# Reading a minibinder's interface with an AraC/XylS-type protein

The target is an HTH araC/xylS-type domain-containing protein from Aeromicrobium. All structures and outcomes here are model predictions, not experimental results.

Target sequence: MTWIGMHLSDPDLSPPAVAAATGLSLRYLHRLFAETGVTVAGYIRSERLRHIKRDLENPHLRHRTIAAIGAQWGIPDPAHLSRLFRSAFGLSPRDVRHLA

Starting binder: QSKSEIVKLIIDLVVILFEALIRKARKKGKKKKVKKLRKKRRKVIRAVRENAERMSPKELLKMARRMIKEAAA

The two are predicted to dock like this:
């Protein structure tokens, strides 16, 4: 389990929080990834959504609400989760769960 | 944050950086470069761990960047 992976449940995990934890400036952190096509913010969002999708597709977790699964992975606001999830996967969280 | 946790975070950043570079090389069909990048990733992670007690997080990442640039040259 990576450090970032261990902290995904904290909705305040963010590029400023990563910079603060390492003692780096936010500018230096952004510059480190500038030529790679990847950002720390994008990586965090991508990891959160990946775990949420996996859990929504898991029939053993059908008793858990979509909001509870989102909160577990650091996206506690259901409206925000729905927007990000649709942008990433083309379907709502509810649709993904029903198709599973 | 303990020193050990900070070092784990530094290693995470190195891994993310290398995964982006490896992805680009793989998309271009550069199999030899992918192999070199994976070998370099192991060397950089080892160097971060070996110097963790004596270097700050900024120093460790600066070292990692230099090692990546040397391989690209």
């Amino acid at each position: 389990m990576t450090w970032i992976g261990m902290h995904l449940s904290d909705p305040d995990l963010s590029p400023p929080a990563v910079a603060a934890a390492t003692g780096l400036s936010l500018r230096y952190l952004h510059r480190l990834f500038a030529e790679t096509g990847v950002t720390v913010a994008g990586y965090i969002r991508s990891e959160r959504l990946r775990h949420i999708k996996r859990d929504l597709e898991n029939p053993h977790l059908r008793h858990r609400t979509i909001a509870a699964i989102g909160a577990q992975w650091g996206i506690p606001d259901p409206a925000h989760l729905s927007r990000l999830f649709r942008s990433a996967f083309g379907l709502s969280p509810r649709d993904v769960r029903h198709l599973a | 944050q303990s020193k050990s946790e900070i070092v784990k975070l530094i290693i995470d950043l190195v891994v993310i950086l290398f995964e982006a570079l490896i992805r680009k090389a793989r998309k271009k069909g550069k199999k030899k470069k992918v192999k070199k990048l994976r070998k370099k990733r192991r060397k950089v992670i080892r160097a971060v761990r070996e110097n963790a007690e004596r270097m700050s997080p900024k120093e460790l990442l600066k070292m990692a960047r230099r090692m990546i640039k040397e391989a690209a040259a």

The 73-residue binder leans mainly on helix 1. Its Leu9, Leu13 and Ile16 cover a largely hydrophobic target surface including Trp3, Leu29, Phe33 and Tyr43, while its Asp12 hydrogen-bonds to the target's backbone at Trp3 and Ile4. Helix 3 rests against the target's Thr22, Leu24 and Leu32.

Each variant mutates the parent, meaning the best binder so far, and is compared with it.

## 1. Positions 10, 57 and 61

Computationally, the variant carrying isoleucine 10 to leucine, proline 57 to phenylalanine and leucine 61 to valine binds less favorably than the parent. Position 10 loses the target's Thr22, and the shorter Val61 trades target Leu24 and Leu32 for Tyr28. Phe57 gains target Leu24, apparently too little compensation.

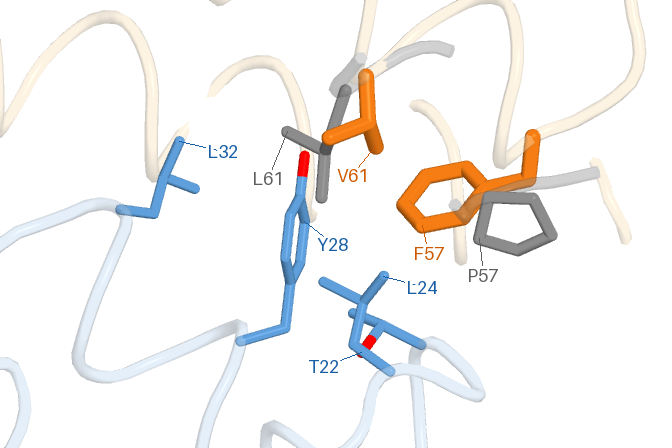
Leucine 61 to valine and proline 57 to phenylalanine near Thr22, Leu24, Tyr28 and Leu32, with old side chains gray, new ones orange and target residues blue. Throughout, dashed lines are the polar contacts of just the one model drawn; the text follows the consensus of the predictions, so the two can differ.

## 2. Positions 8 and 58

Following lysine 8 to leucine and lysine 58 to tyrosine, the binder is predicted to bind more strongly. Tyr58 keeps the target's Leu24 and adds Tyr28, while Leu8 grazes target Met1, Trp3 and Met6. Both replace a charge beside nonpolar surface, which may help. This variant becomes the parent.

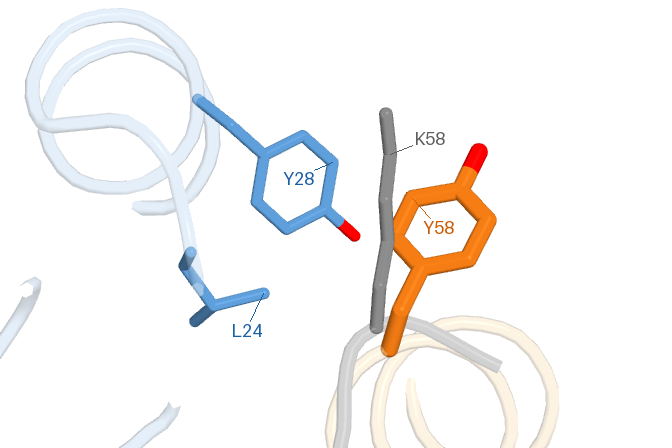
Lysine 58 to tyrosine beside target Leu24 and Tyr28.

## 3. Positions 2, 17 and 61

With serine 2 to asparagine, leucine 17 to alanine and leucine 61 to isoleucine, the complex is expected to be far less stable. Positions 17 and 61 both lose the target's Leu32, plausibly loosening the hydrophobic packing. Position 2 makes no lasting contact either way.

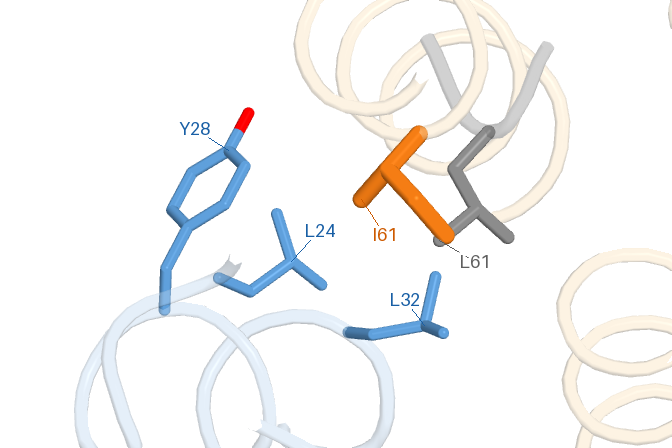
Leucine 61 to isoleucine near target Leu24, Tyr28 and Leu32.

## 4. Positions 5, 16 and 72

With glutamate 5 to asparagine, isoleucine 16 to alanine and alanine 72 to lysine, the modelled binder holds the target far more firmly. Asn5 adds hydrogen bonds to the target's Trp3 and Ala21 backbone, and Lys72 adds one to its Glu35 backbone. Ala16 keeps target Phe33 and Tyr43 and gains Thr36.

The pose shifts, moving the binder's Leu9 onto target Leu29 and Phe33. The small alanine may permit this reseating, but the three effects cannot be separated. All three carry forward.

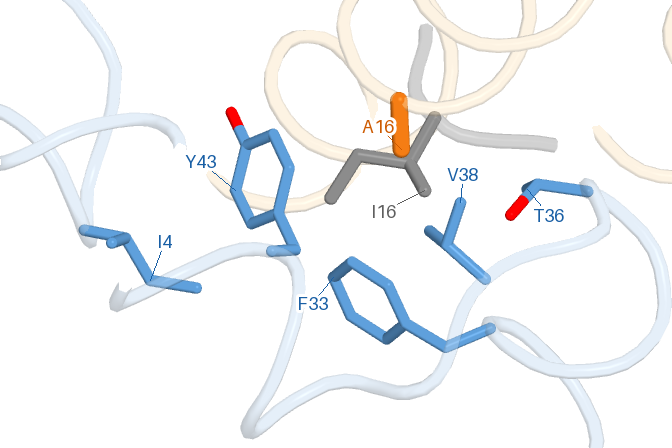
Isoleucine 16 to alanine among target Phe33, Thr36 and Tyr43.

## 5. Positions 13 and 61

Leucine 13 to isoleucine and leucine 61 to isoleucine likely make a looser binder. Ile13 retains the target's Leu32 and Phe33 but loses Thr36, perhaps because it branches closer to the backbone. Position 61, previously in only glancing contact, settles against target Tyr28.

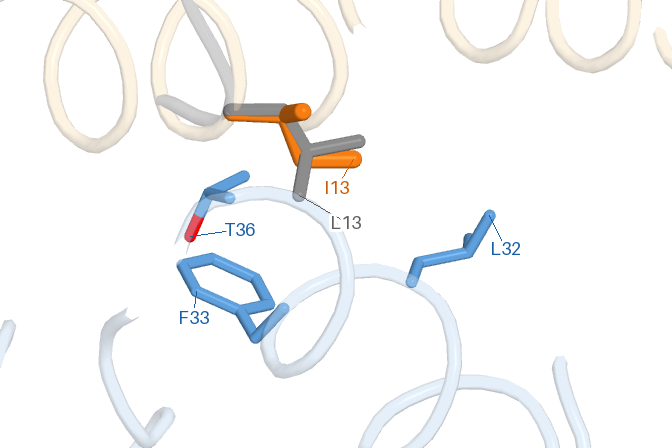
Leucine 13 to isoleucine against target Leu32, Phe33 and Thr36.

## 6. Positions 12, 17 and 72

Next come aspartate 12 to tyrosine, leucine 17 to phenylalanine and lysine 72 to proline. Predicted affinity falls sharply, leaving no reliable pose. The parent's Asp12 hydrogen-bonds to the target's Thr2, Tyr43 and the backbone of Trp3 and Ile4, a network tyrosine probably cannot reproduce. Proline also lacks Lys72's hydrogen-bond donor.

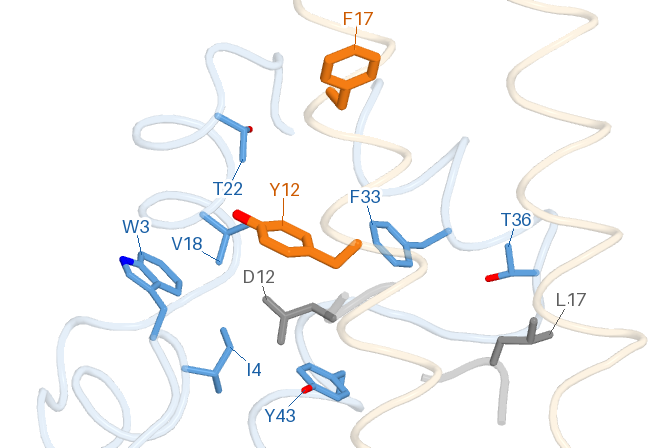
Aspartate 12 to tyrosine and leucine 17 to phenylalanine, with target Trp3, Ile4, Thr36 and Tyr43.

## 7. Positions 13 and 20

In the calculation, leucine 13 to isoleucine with alanine 20 to phenylalanine compares unfavorably with the parent. Phe20 reaches the target's Thr36 and Gly37, but Ile13 again loses Thr36. The repetition suggests that position 13 prefers leucine's shape.

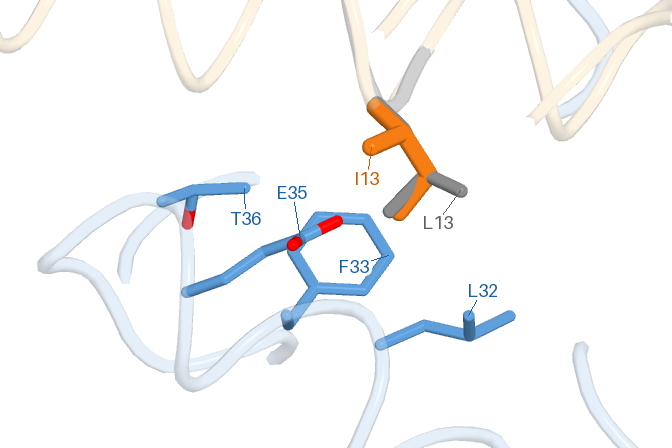
Leucine 13 to isoleucine beside target Leu32, Phe33, Glu35 and Thr36.

## 8. Positions 12 and 16

After aspartate 12 to methionine and alanine 16 to threonine, predicted binding is much weaker, and the placement is uncertain. Methionine lacks the carboxylate that accepts hydrogen bonds from the target, and threonine may crowd the target's Phe33 and Tyr43.

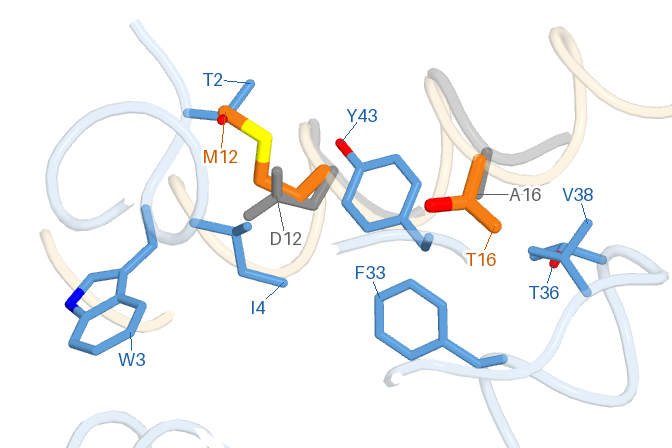
Aspartate 12 to methionine and alanine 16 to threonine, overlaid on the parent's pose near target Thr2, Trp3, Phe33 and Tyr43.

## 9. Positions 6, 9, 11 and 49

Given isoleucine 6 to tyrosine, leucine 9 to lysine, isoleucine 11 to alanine and arginine 49 to aspartate, the complex is expected to be much less stable. No dependable pose emerges. Lys9 is a plausible cause, putting charge where leucine meets the target's Thr22, Leu29 and Phe33, although positions 6 and 11 also contact the target in the parent.

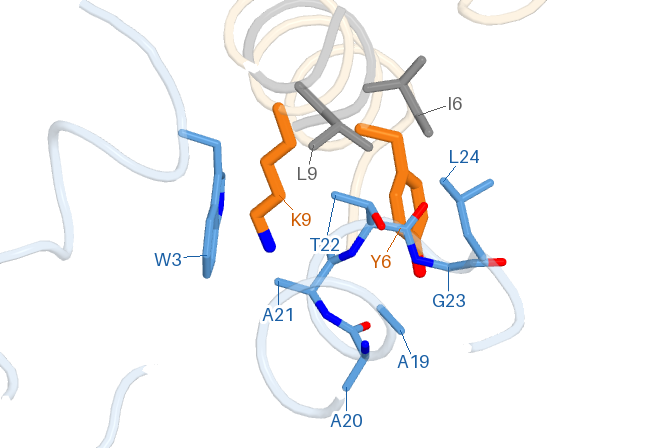
Leucine 9 to lysine and isoleucine 6 to tyrosine, overlaid on the parent's pose near target Trp3, Thr22 and Leu24.

## 10. Positions 2, 20, 34 and 55

With serine 2 to asparagine, alanine 20 to phenylalanine, valine 34 to isoleucine and methionine 55 to alanine, the modelled grip is firmer. Phe20 lies against the target's Gly37, whose lack of a side chain may leave room for a ring. Asn2 only brushes the target, and positions 34 and 55 have no stable contact.

All four enter the parent, with none individually credited. Phe20's presence here adds to the suspicion that Ile13 hurt variant 7.

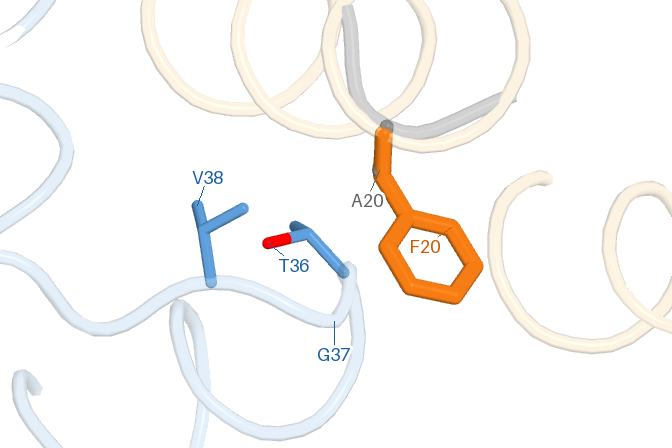
Alanine 20 to phenylalanine beside target Thr36, Gly37 and Val38.

## 11. Positions 6 and 9

Isoleucine 6 to valine and leucine 9 to serine likely make a far looser binder, one the model cannot place reliably. The parent's Ile6 only skims the target, so suspicion falls on Ser9, small and polar where leucine covers target Leu29 and Phe33.

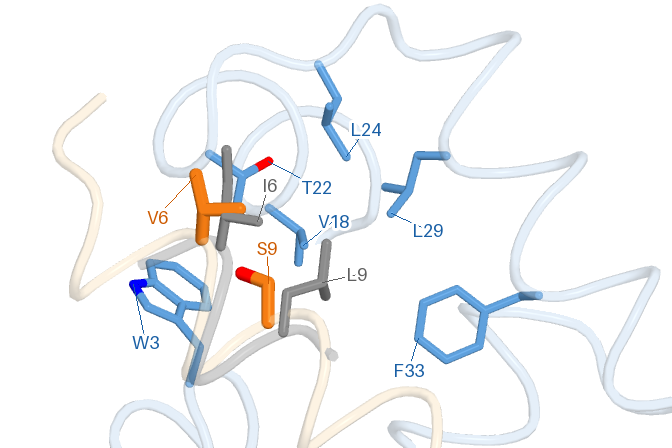
Leucine 9 to serine and isoleucine 6 to valine, overlaid on the parent's pose near target Thr22, Leu29 and Phe33.

## 12. Positions 8, 9 and 12

This variant combines leucine 8 to phenylalanine, leucine 9 to isoleucine and aspartate 12 to proline. Predicted affinity drops steeply, without a trustworthy pose. Proline removes the carboxylate and tends to break helices, so the two hydrophobic swaps are hard to judge.

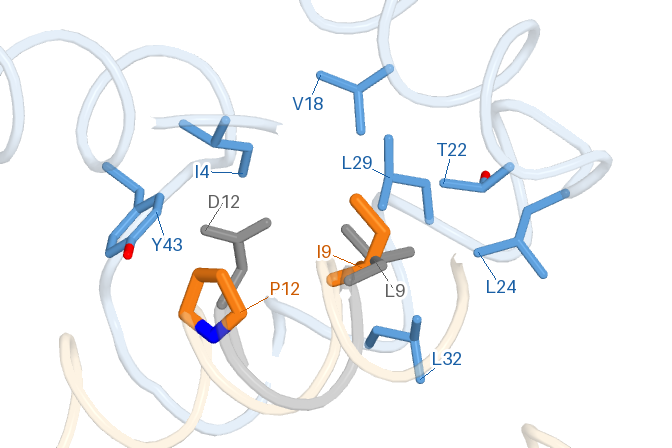
Aspartate 12 to proline and leucine 9 to isoleucine, with target Ile4, Thr22, Leu29 and Tyr43.

## 13. Positions 8, 9, 13 and 68

Computationally, leucine 8 to valine, leucine 9 to tyrosine, leucine 13 to phenylalanine and isoleucine 68 to histidine together bind far less favorably. The pose is unresolved. Rings at 9 and 13 may be too bulky beside the target's Phe33, and histidine may disturb Ile68's packing against target Glu35 and Thr36.

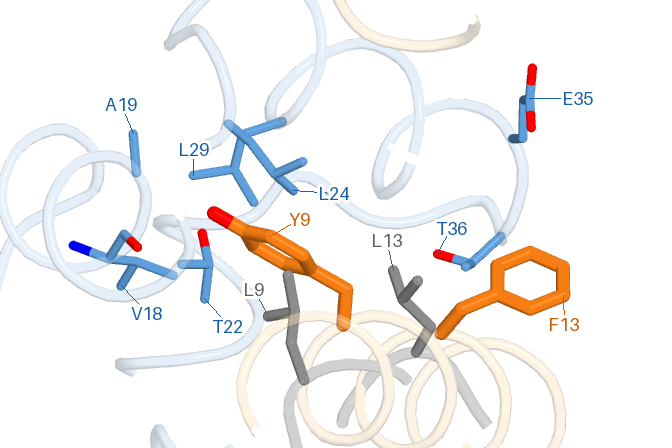
Leucine 9 to tyrosine and leucine 13 to phenylalanine, overlaid on the parent's pose near target Thr22, Leu29 and Thr36.

## 14. Positions 2, 23 and 65

Following asparagine 2 to serine, arginine 23 to tyrosine and arginine 65 to aspartate, predicted binding weakens greatly and no clear pose remains. The parent's Arg65, though near target Arg31, packs against target Leu32 and forms a salt bridge with target Glu35, which aspartate would probably repel. The other two positions are peripheral.

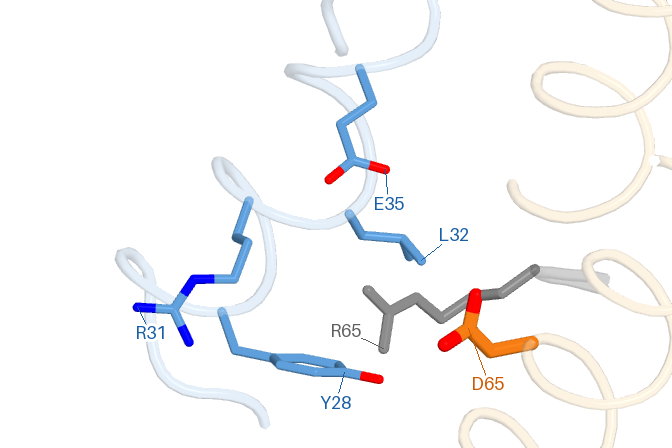
Arginine 65 to aspartate near target Arg31, Leu32 and Glu35.

## 15. Positions 17 and 20

With leucine 17 to phenylalanine and phenylalanine 20 to leucine, the complex is expected to be less stable. Local contacts with the target's Thr36 and Gly37 persist, and Leu20 adds target Val38. The cost may lie farther away: the binder's Glu19 loses its hydrogen bond to target Ser46, and its Ile68 and Lys72 lose some packing.

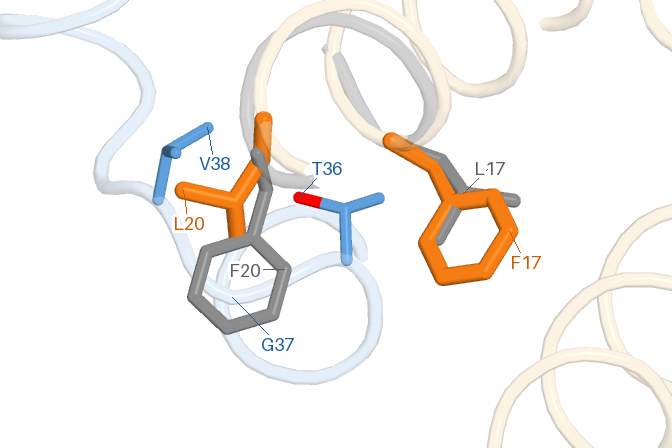
Phenylalanine 20 to leucine and leucine 17 to phenylalanine beside target Thr36, Gly37 and Val38.

## 16. Positions 8 and 49

With leucine 8 to threonine and arginine 49 to glutamine, the modelled binder holds less firmly. Thr8 keeps the target's Thr2 and Trp3, adding Met6 and a backbone hydrogen bond, while position 49 loses only a faint contact with target Met1. These contacts do not explain the decline.

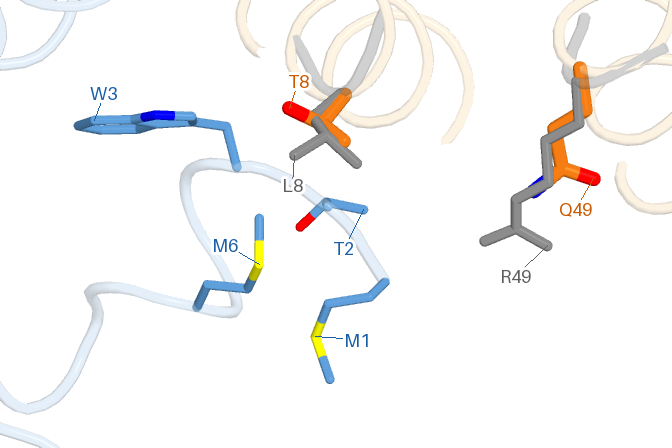
Leucine 8 to threonine and arginine 49 to glutamine near target Met1, Thr2, Trp3 and Met6.

## 17. Positions 5, 12, 23 and 49

Asparagine 5 to arginine, aspartate 12 to tyrosine, arginine 23 to methionine and arginine 49 to tryptophan likely make a much looser binder, with no convincing pose. Replacing Asn5 and Asp12 probably dismantles the hydrogen bonds around the target's Trp3.

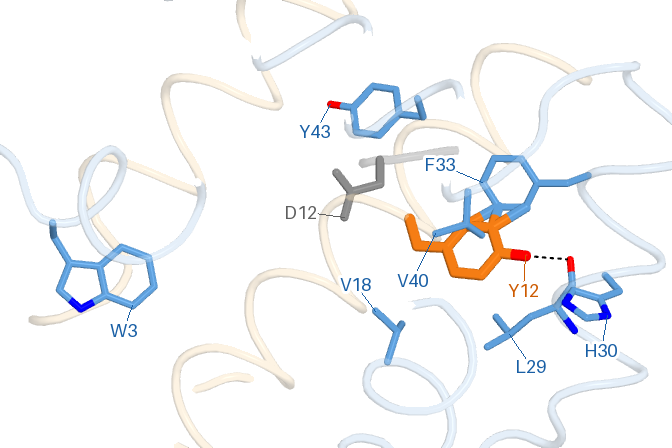
Aspartate 12 to tyrosine near target Trp3, Phe33 and Tyr43.

## The resulting design

Variant 10 is the best overall and carries the mutations from variants 2 and 4 as well. It is predicted to bind far better than the start, with a confidently modelled interface.

Final binder: QNKSNIVLLIIDLVVALFEFLIRKARKKGKKKKIKKLRKKRRKVIRAVRENAERASPYELLKMARRMIKEAKA

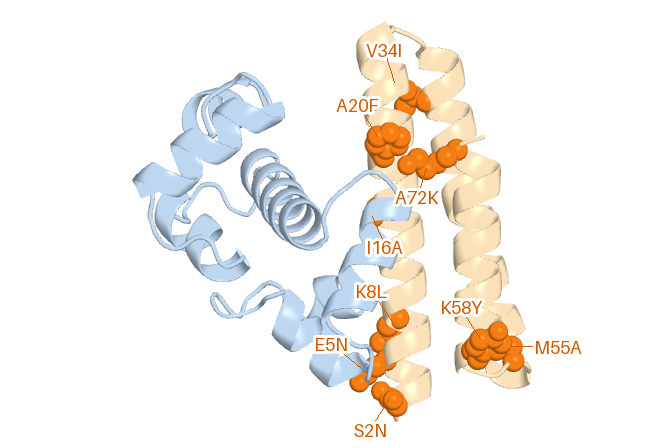
The final complex, with the target pale blue, the binder pale orange and side chains that differ from the start as orange spheres.

## What this target wants

The predictions favor a helix with short polar anchors beside a snug hydrophobic face. The binder's Asn5 and Asp12 hydrogen-bond around the target's N-terminus, with Asp12 also reaching target Tyr43. Leucines at 9 and 13 and a small alanine at 16 surround target Phe33. At the edges, the favored binder has Leu8 against target Trp3, Leu17 against Thr36, Glu19 bonded to Ser46 and Phe20 over Gly37. From helix 3, its Arg65, Ile68 and Lys72 engage target Glu35.

Because mutations always come in groups, individual preferences remain inferences. The predictions argue most consistently against replacing the binder's Asp12 or Leu9. They also discourage isoleucine at 13, extra bulk at 16 and negative charge at 65.